# Antibody replacements at a helical site on a DUF3791 protein

A tyrosine, offering both an aromatic ring and a hydrogen-bonding hydroxyl, distinguished this site on a DUF3791 domain-containing protein from Bacteroidaceae. Around it, on a mostly helical surface, lay several isoleucines and a scattering of charged residues.

Target sequence: MDKQIRDIAYFISFCIEQYMNEKGIDENQVISIFSEHNILDYLNEHYEVLHTQSRQWLIAEIDEIINKSKKQ

Starting antibody Fv: VH: EVQLLESGGGLVQPGGSLRLSCAASGFGFGLSIFNWVRQAPGKGLEWVSSIINFLDSIYYADSVKGRFTISRDNSKNTLYLQMNSLRAEDTAVYYCAGDIGDVPFGVWGQGTTVTVSS VL: DIQMTQSPSSLSASVGDRVTITCRSSQRIKDNLNWYQQKPGKAPKLLIFVADKLQSGVPSRFRGSGSETDFTLTISGLQPEDSATYYCQQDQSNHLTFGGGTKVEIK

All structures and outcomes here were computed, and none was measured. Residues were numbered sequentially along each chain, without an antibody numbering scheme. Each trial was built on the best design so far, the current lead, and compared with it.

## Trial 1

Replacing heavy-chain isoleucine 52 with threonine and aspartate 102 with tyrosine was predicted to be deleterious. Ile52 had rested against target Ile5, whereas the smaller, more polar threonine only grazed Ile5 and Ala9. Tyr102 lay against target Tyr10, as aspartate had, so the weakened hydrophobic contact at 52 seemed the likelier cause.

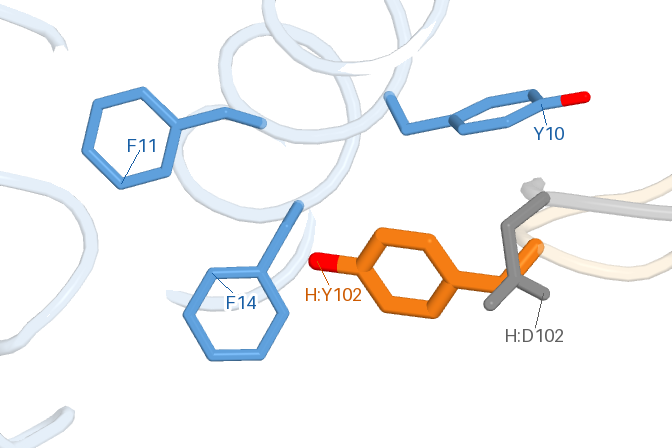
Heavy-chain aspartate 102 to tyrosine near target Tyr10, Phe11 and Phe14, with the old side chain gray, the new one orange and the target blue. These views use one predicted model apiece and draw its polar contacts as dashes; a bond that most other predictions lack is treated as absent in the text.

## Trial 2

Heavy-chain leucine 31 to isoleucine, with light-chain asparagine 94 to threonine, was predicted to be neutral. Leucine had made no lasting contact, but isoleucine reached target Ser13, Ile16, Glu17 and Ile31. Thr94 kept the contact with target Asp2, and light-chain Asp91 gained a salt bridge to target Arg6. Heavy-chain Phe54 and Leu55 lost some packing, which may have offset the gains. The starting design remained the lead.

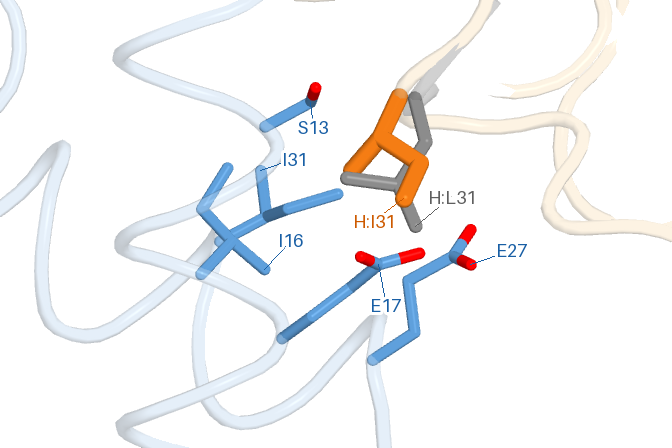
Heavy-chain leucine 31 to isoleucine beside target Ser13, Ile16, Glu17, Glu27 and Ile31.

## Trial 3

The combination of heavy-chain leucine 31 to threonine, heavy-chain leucine 55 to arginine and light-chain aspartate 91 to threonine was predicted to bind far worse. No reliable pose emerged. Leu55 had occupied a largely nonpolar patch formed by target Ile5, Ile8, Ala9, Ile12 and Asn44, where a charge would probably be costly to bury. Thr91 also removed a negative charge near target Lys3 and Arg6.

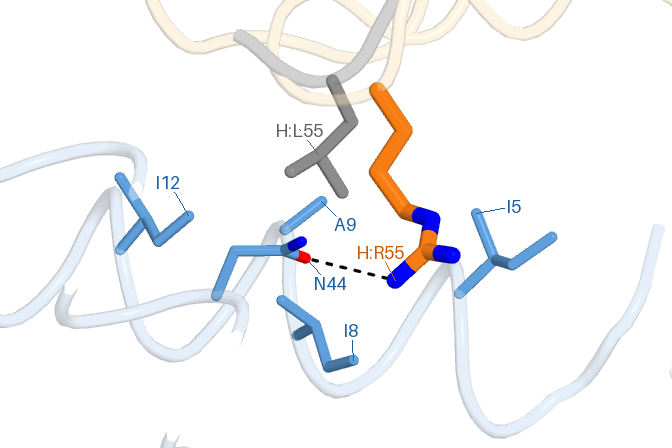
Heavy-chain leucine 55 to arginine near target Ile5, Ile8, Ala9, Ile12 and Asn44.

## Trial 4

Heavy-chain isoleucine 52 to lysine and light-chain serine 93 to proline were together predicted to destabilize the complex severely. The antibody could not be placed with confidence. Lysine put a charge where isoleucine had met target Ile5, and proline lacked the hydrogen-bond donors of Ser93, which had bonded to target Asp2. Either could have been responsible.

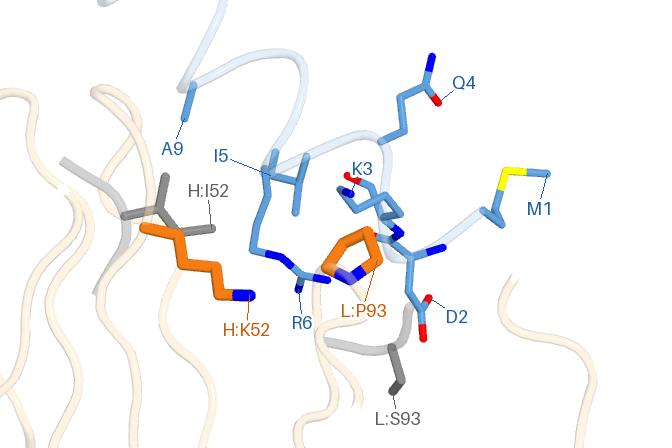
Heavy-chain isoleucine 52 to lysine and light-chain serine 93 to proline, laid onto the earlier pose near target Asp2, Lys3, Ile5 and Arg6.

## Trial 5

Changing heavy-chain leucine 31 to histidine and aspartate 102 to tyrosine left the design level with the current lead by the score. Unlike leucine, His31 hydrogen-bonded to target Ser13, Glu17 and Glu27 and touched Ile16, while position 102 stayed against target Tyr10. Heavy-chain Phe54 lost target Ile16, and heavy-chain Leu55 lost target Ile5. The new polar bonds may have done little more than replace bonds to water, and the pair was not kept.

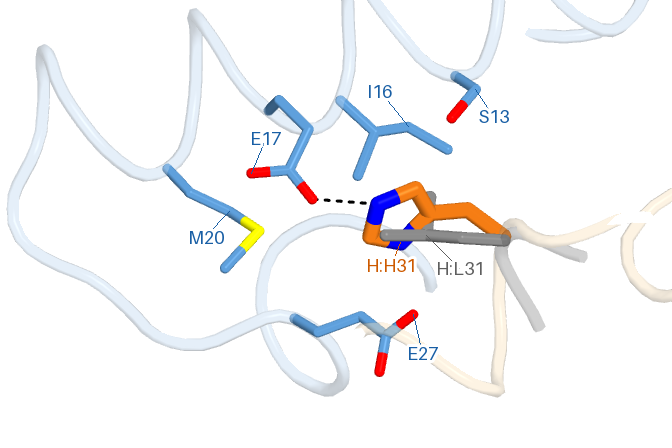
Heavy-chain leucine 31 to histidine among target Ser13, Ile16, Glu17, Met20 and Glu27.

## Trial 6

Heavy-chain glycine 28 to proline, with aspartate 99 to asparagine, was predicted to be highly damaging. The resulting pose was too uncertain to interpret. Asp99 had packed against and hydrogen-bonded to target Tyr10, and a neutral amide might be a weaker partner. Gly28 had made no stable contact, but proline could have distorted its loop, CDR-H1.

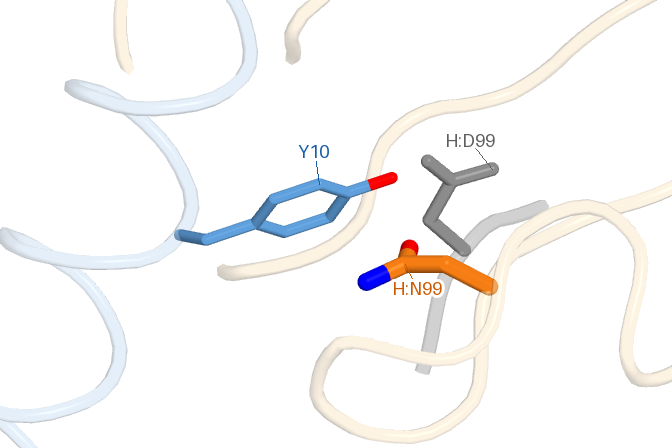
Heavy-chain aspartate 99 to asparagine beside target Tyr10.

## Trial 7

With heavy-chain glycine 30 to aspartate, heavy-chain proline 104 to tryptophan and light-chain asparagine 94 to lysine, the antibody was predicted to bind much worse. It had no dependable pose. Gly30 had skimmed target Glu27, which might repel an aspartate, and tryptophan added bulk where Pro104 had brushed target Tyr10. Lysine, replacing a contact with target Asp2, also brought positive charge near target Arg6.

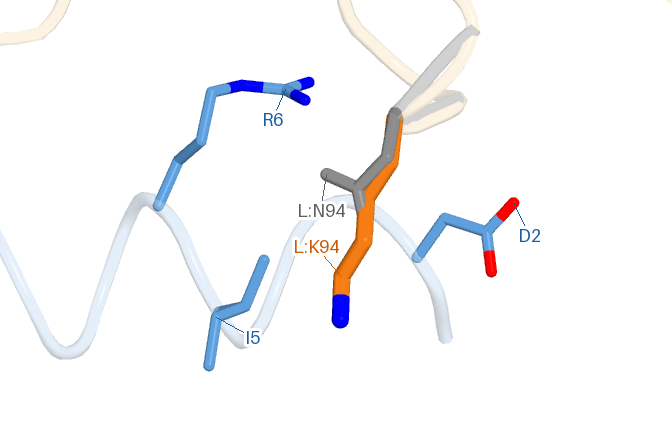
Light-chain asparagine 94 to lysine, laid onto the earlier pose near target Asp2, Ile5 and Arg6.

## Trial 8

Three heavy-chain replacements, glycine 28 to tyrosine, leucine 31 to glutamine and leucine 55 to isoleucine, proved far inferior by the score. Positions 28 and 31 stayed clear of the target. Ile55 retained only target Asn44, giving up Ile5, Ile8, Ala9 and Ile12. Packing on target Tyr10 and a hydrogen bond to target Lys3 were also lost, despite new contacts with Met1 and Arg6. Isoleucine branches closer to the backbone than leucine, so shape may have mattered here as well as hydrophobicity.

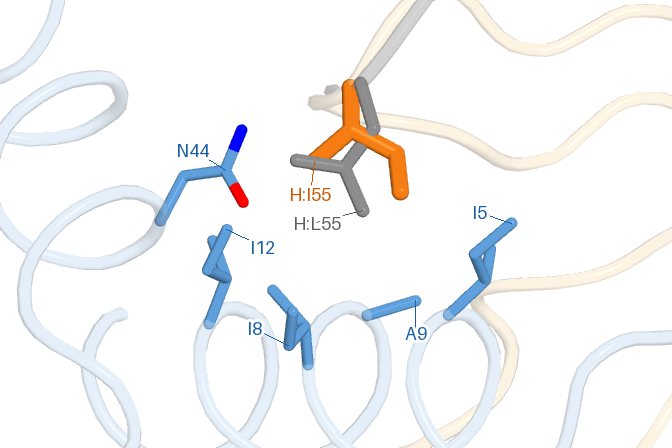
Heavy-chain leucine 55 to isoleucine near target Ile5, Ile8, Ala9, Ile12 and Asn44.

## Trial 9

Heavy-chain phenylalanine 54 to arginine, with leucine 55 to tryptophan, was predicted to be strongly deleterious. No credible pose was found. Phe54 had covered target Ile12, Ser13 and Ile16, next to the patch held by Leu55. A charge and a much larger ring system probably fitted this nonpolar stretch poorly.

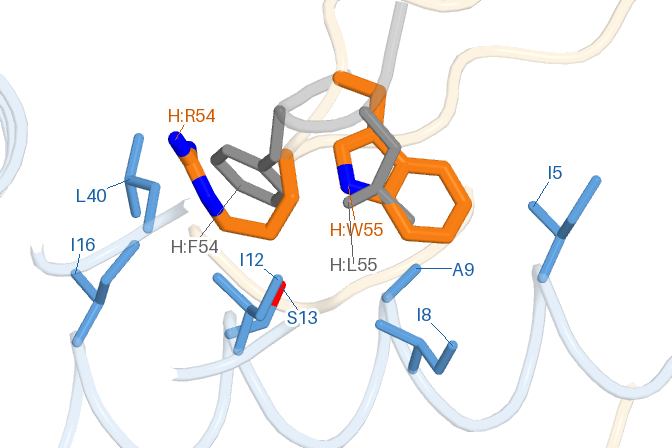
Heavy-chain phenylalanine 54 to arginine and leucine 55 to tryptophan near target Ile5, Ala9, Ile12, Ile16 and Leu40.

## Trial 10

Replacing heavy-chain glycine 28 with asparagine, glycine 30 with tyrosine and leucine 55 with aspartate was predicted to destabilize the complex greatly. Its geometry could not be trusted. Aspartate would have put a carboxylate against the target isoleucines that Leu55 had covered. The glycines had made little or no contact, though losing both could have restricted CDR-H1.

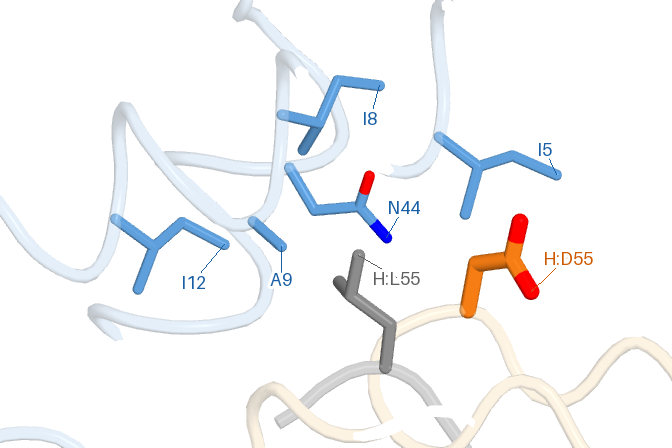
Heavy-chain leucine 55 to aspartate near target Ile5, Ile8, Ala9, Ile12 and Asn44.

## Trial 11

Heavy-chain leucine 31 to isoleucine, with light-chain leucine 96 to tyrosine, was predicted to bind better, and became the current lead. This time Ile31 made no persistent contact. Tyr96 lay against target Arg6, as leucine had, but an aromatic ring can suit arginine's flat, charged end better. Light-chain Asp91 gained a salt bridge to Arg6, and heavy-chain Phe27 and Phe29 reached target Glu27, while light-chain Gln92 lost its backbone bond to target Lys3. The neutral result with Ile31 in trial 2 pointed toward Tyr96, without isolating it.

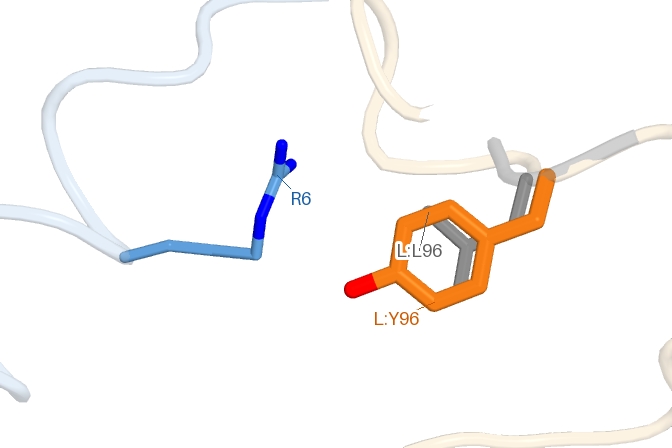
Light-chain leucine 96 to tyrosine beside target Arg6.

## Trial 12

Heavy-chain serine 32 to tyrosine and light-chain aspartate 91 to glutamate were jointly predicted to be damaging. Ser32 had sat against target Ala9 and Tyr10, but tyrosine, perhaps too large for that space, merely brushed Ser13 and Glu27. Glu91 kept a backbone hydrogen bond with target Arg6 but lost the salt bridge. Heavy-chain Phe54 also shifted from target Ile12 and Ser13 toward Leu40.

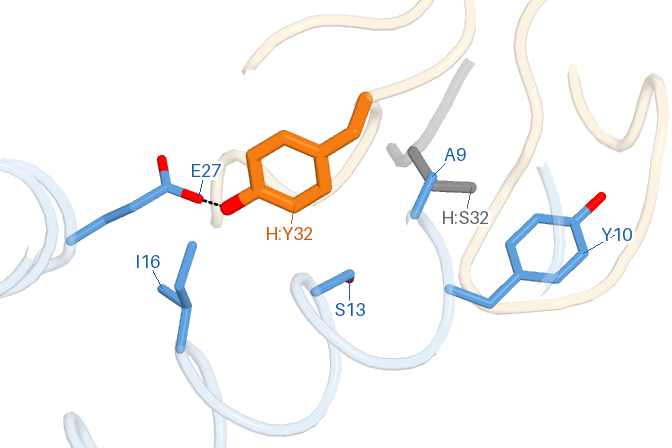
Heavy-chain serine 32 to tyrosine near target Ala9, Tyr10, Ser13 and Glu27.

## Trial 13

Heavy-chain aspartate 102 to isoleucine, with light-chain tyrosine 96 back to leucine, was inferior by the score. Ile102 preserved the contact with target Tyr10, whereas Leu96 hardly reached target Arg6. CDR-H1 also traded some contacts for others. The result fitted a preference for tyrosine against Arg6, though a cost at 102 could not be excluded.

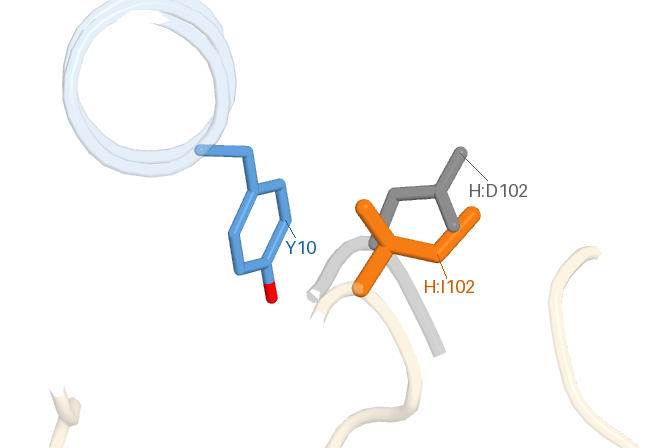
Heavy-chain aspartate 102 to isoleucine beside target Tyr10.

## Trial 14

Heavy-chain phenylalanine 54 to isoleucine, heavy-chain glycine 101 to leucine and light-chain asparagine 94 to serine were together predicted to be beneficial. All three were carried forward. Ile54 kept target Ile12 and Ile16, left Ser13, and added Ala9, Ile31 and Leu40, suggesting that a compact aliphatic side chain nestled better than a ring. Leu101 only grazed target Tyr10 and Glu17. Ser94 preserved the hydrogen bonds that asparagine had by then formed with target Asp2 and Arg6, and also packed against Asp2. Heavy-chain Gly30 and Ile31 gained backbone hydrogen bonds with target Glu27 and Ser13, respectively, as other CDR-H1 contacts lapsed.

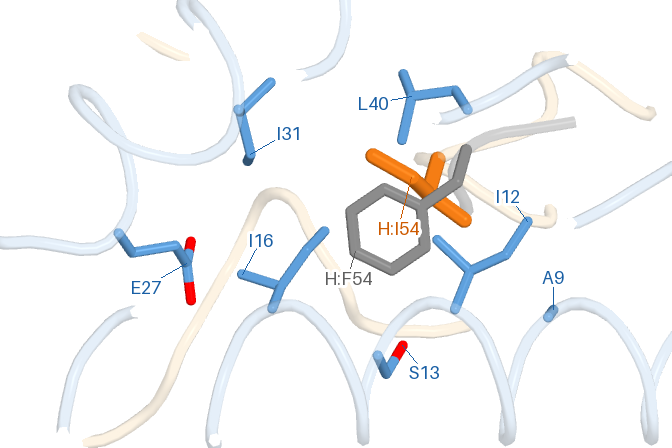
Heavy-chain phenylalanine 54 to isoleucine among target Ala9, Ile12, Ile16, Ile31 and Leu40.

## Trial 15

The variant with heavy-chain glycine 28 to leucine, light-chain glutamine 92 to leucine and light-chain serine 94 to threonine was predicted to bind worse. Leu28 added packing on target Glu17, Met20 and Glu27, and both light-chain positions kept their contacts with target Asp2, Lys3 and Arg6. However, heavy-chain Ile31 lost packing on the two glutamates, and heavy-chain Ile33 left Arg6. These exchanges did not clearly explain the outcome.

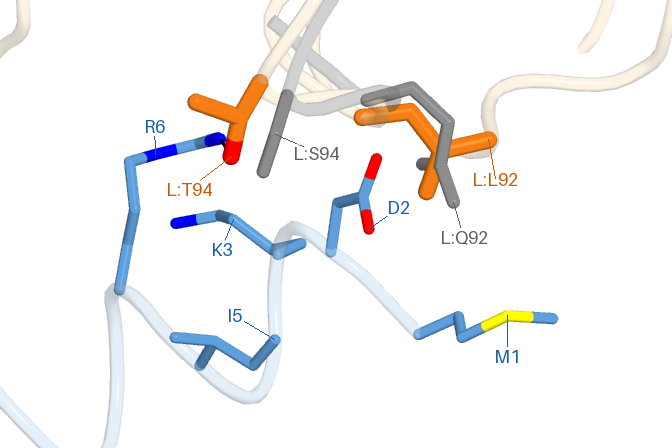
Light-chain glutamine 92 to leucine and serine 94 to threonine near target Asp2, Lys3 and Arg6.

## Trial 16

Returning heavy-chain leucine 101 to glycine, with light-chain aspartate 52 to serine, was predicted to be tolerated, without gain. Position 101 was marginal to target Tyr10 in either form, and light-chain position 52 held no contact. The current lead stayed, and its advance in trial 14 probably owed little to Leu101.

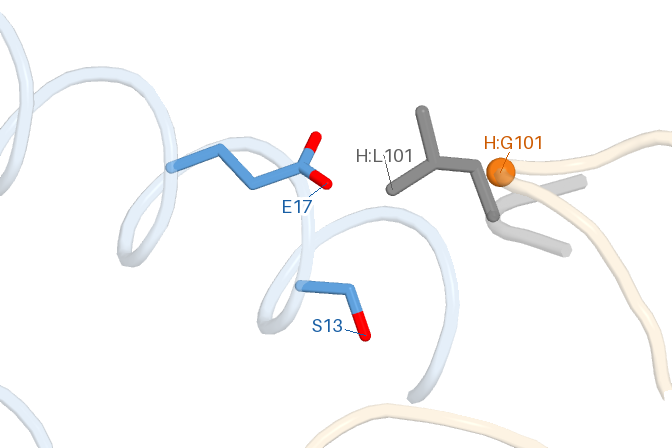
Heavy-chain leucine 101 to glycine near target Ser13 and Glu17.

## Trial 17

Heavy-chain proline 104 to valine, with light-chain serine 94 to threonine, was predicted to be deleterious. Proline had skimmed target Tyr10, while valine packed against target Arg6, and light-chain Asp91 regained its salt bridge there. Thr94 still touched target Asp2 but lost serine's hydrogen bonds to Asp2 and Arg6. Those bonds had survived with threonine in trial 15, so their loss may have reflected a rearrangement involving Val104.

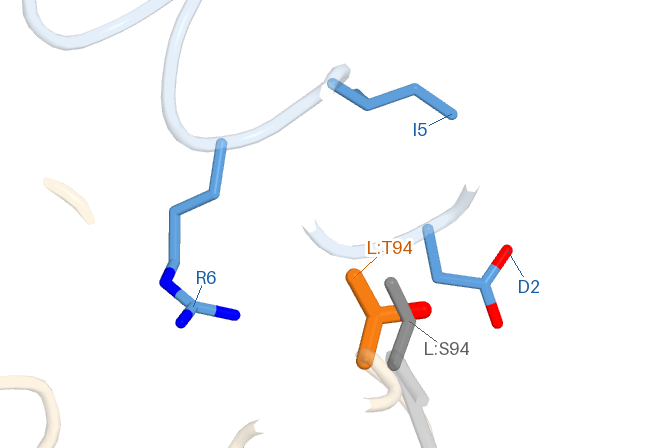
Light-chain serine 94 to threonine near target Asp2, Ile5 and Arg6.

## The final design

The design from trial 14 was the best overall. It had a confidently modelled interface and was predicted to bind far better than the start, carrying heavy-chain Ile31, Ile54 and Leu101 and light-chain Ser94 and Tyr96.

Final sequence: VH: EVQLLESGGGLVQPGGSLRLSCAASGFGFGISIFNWVRQAPGKGLEWVSSIINILDSIYYADSVKGRFTISRDNSKNTLYLQMNSLRAEDTAVYYCAGDILDVPFGVWGQGTTVTVSS VL: DIQMTQSPSSLSASVGDRVTITCRSSQRIKDNLNWYQQKPGKAPKLLIFVADKLQSGVPSRFRGSGSETDFTLTISGLQPEDSATYYCQQDQSSHYTFGGGTKVEIK

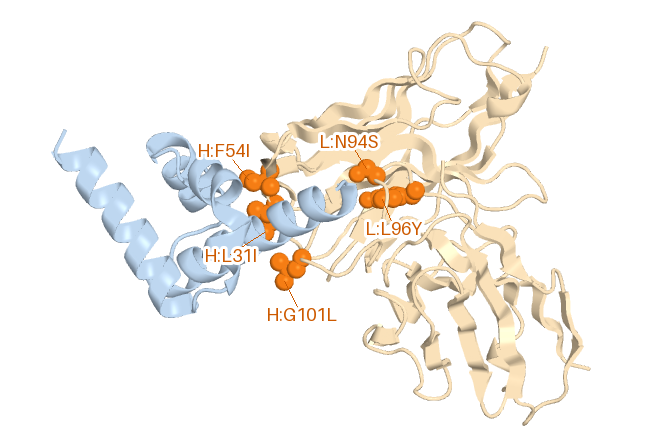
The final complex, with the target pale blue, the binder pale orange and side chains that differ from the start as orange spheres.

## What the target wanted

The predictions favored medium-sized aliphatic side chains at heavy-chain Ile52, Ile54 and Leu55, covering the target's nonpolar surface from Ile5 and Ala9 to Ile16, Ile31 and Leu40. Target Tyr10 was held by a hydrogen bond from heavy-chain Asp99 and packing from heavy-chain Ile33 and Asp102. Heavy-chain Gly30 and Ile31 supplied backbone-mediated bonds near target Glu27 and Ser13.

At the target's charged amino-terminal end, the predictions favored an aromatic light-chain Tyr96, packed against and hydrogen-bonded to Arg6, and a small polar light-chain Ser94 bridging Asp2 and Arg6. Light-chain Asn32 and the Gln92 backbone held target Lys3.

Every trial tested replacements in combination, so individual preferences remained inferences. The predictions argued against charge at heavy-chain 52, 54 or 55, against replacing Leu55 even with isoleucine, and against bulk at heavy-chain 32. Variants that replaced heavy-chain Gly28, Gly30 or Pro104 also consistently fared worse. An added contact was not enough on its own: the salt bridge from light-chain Asp91 to target Arg6 appeared in better, unchanged and worse designs alike.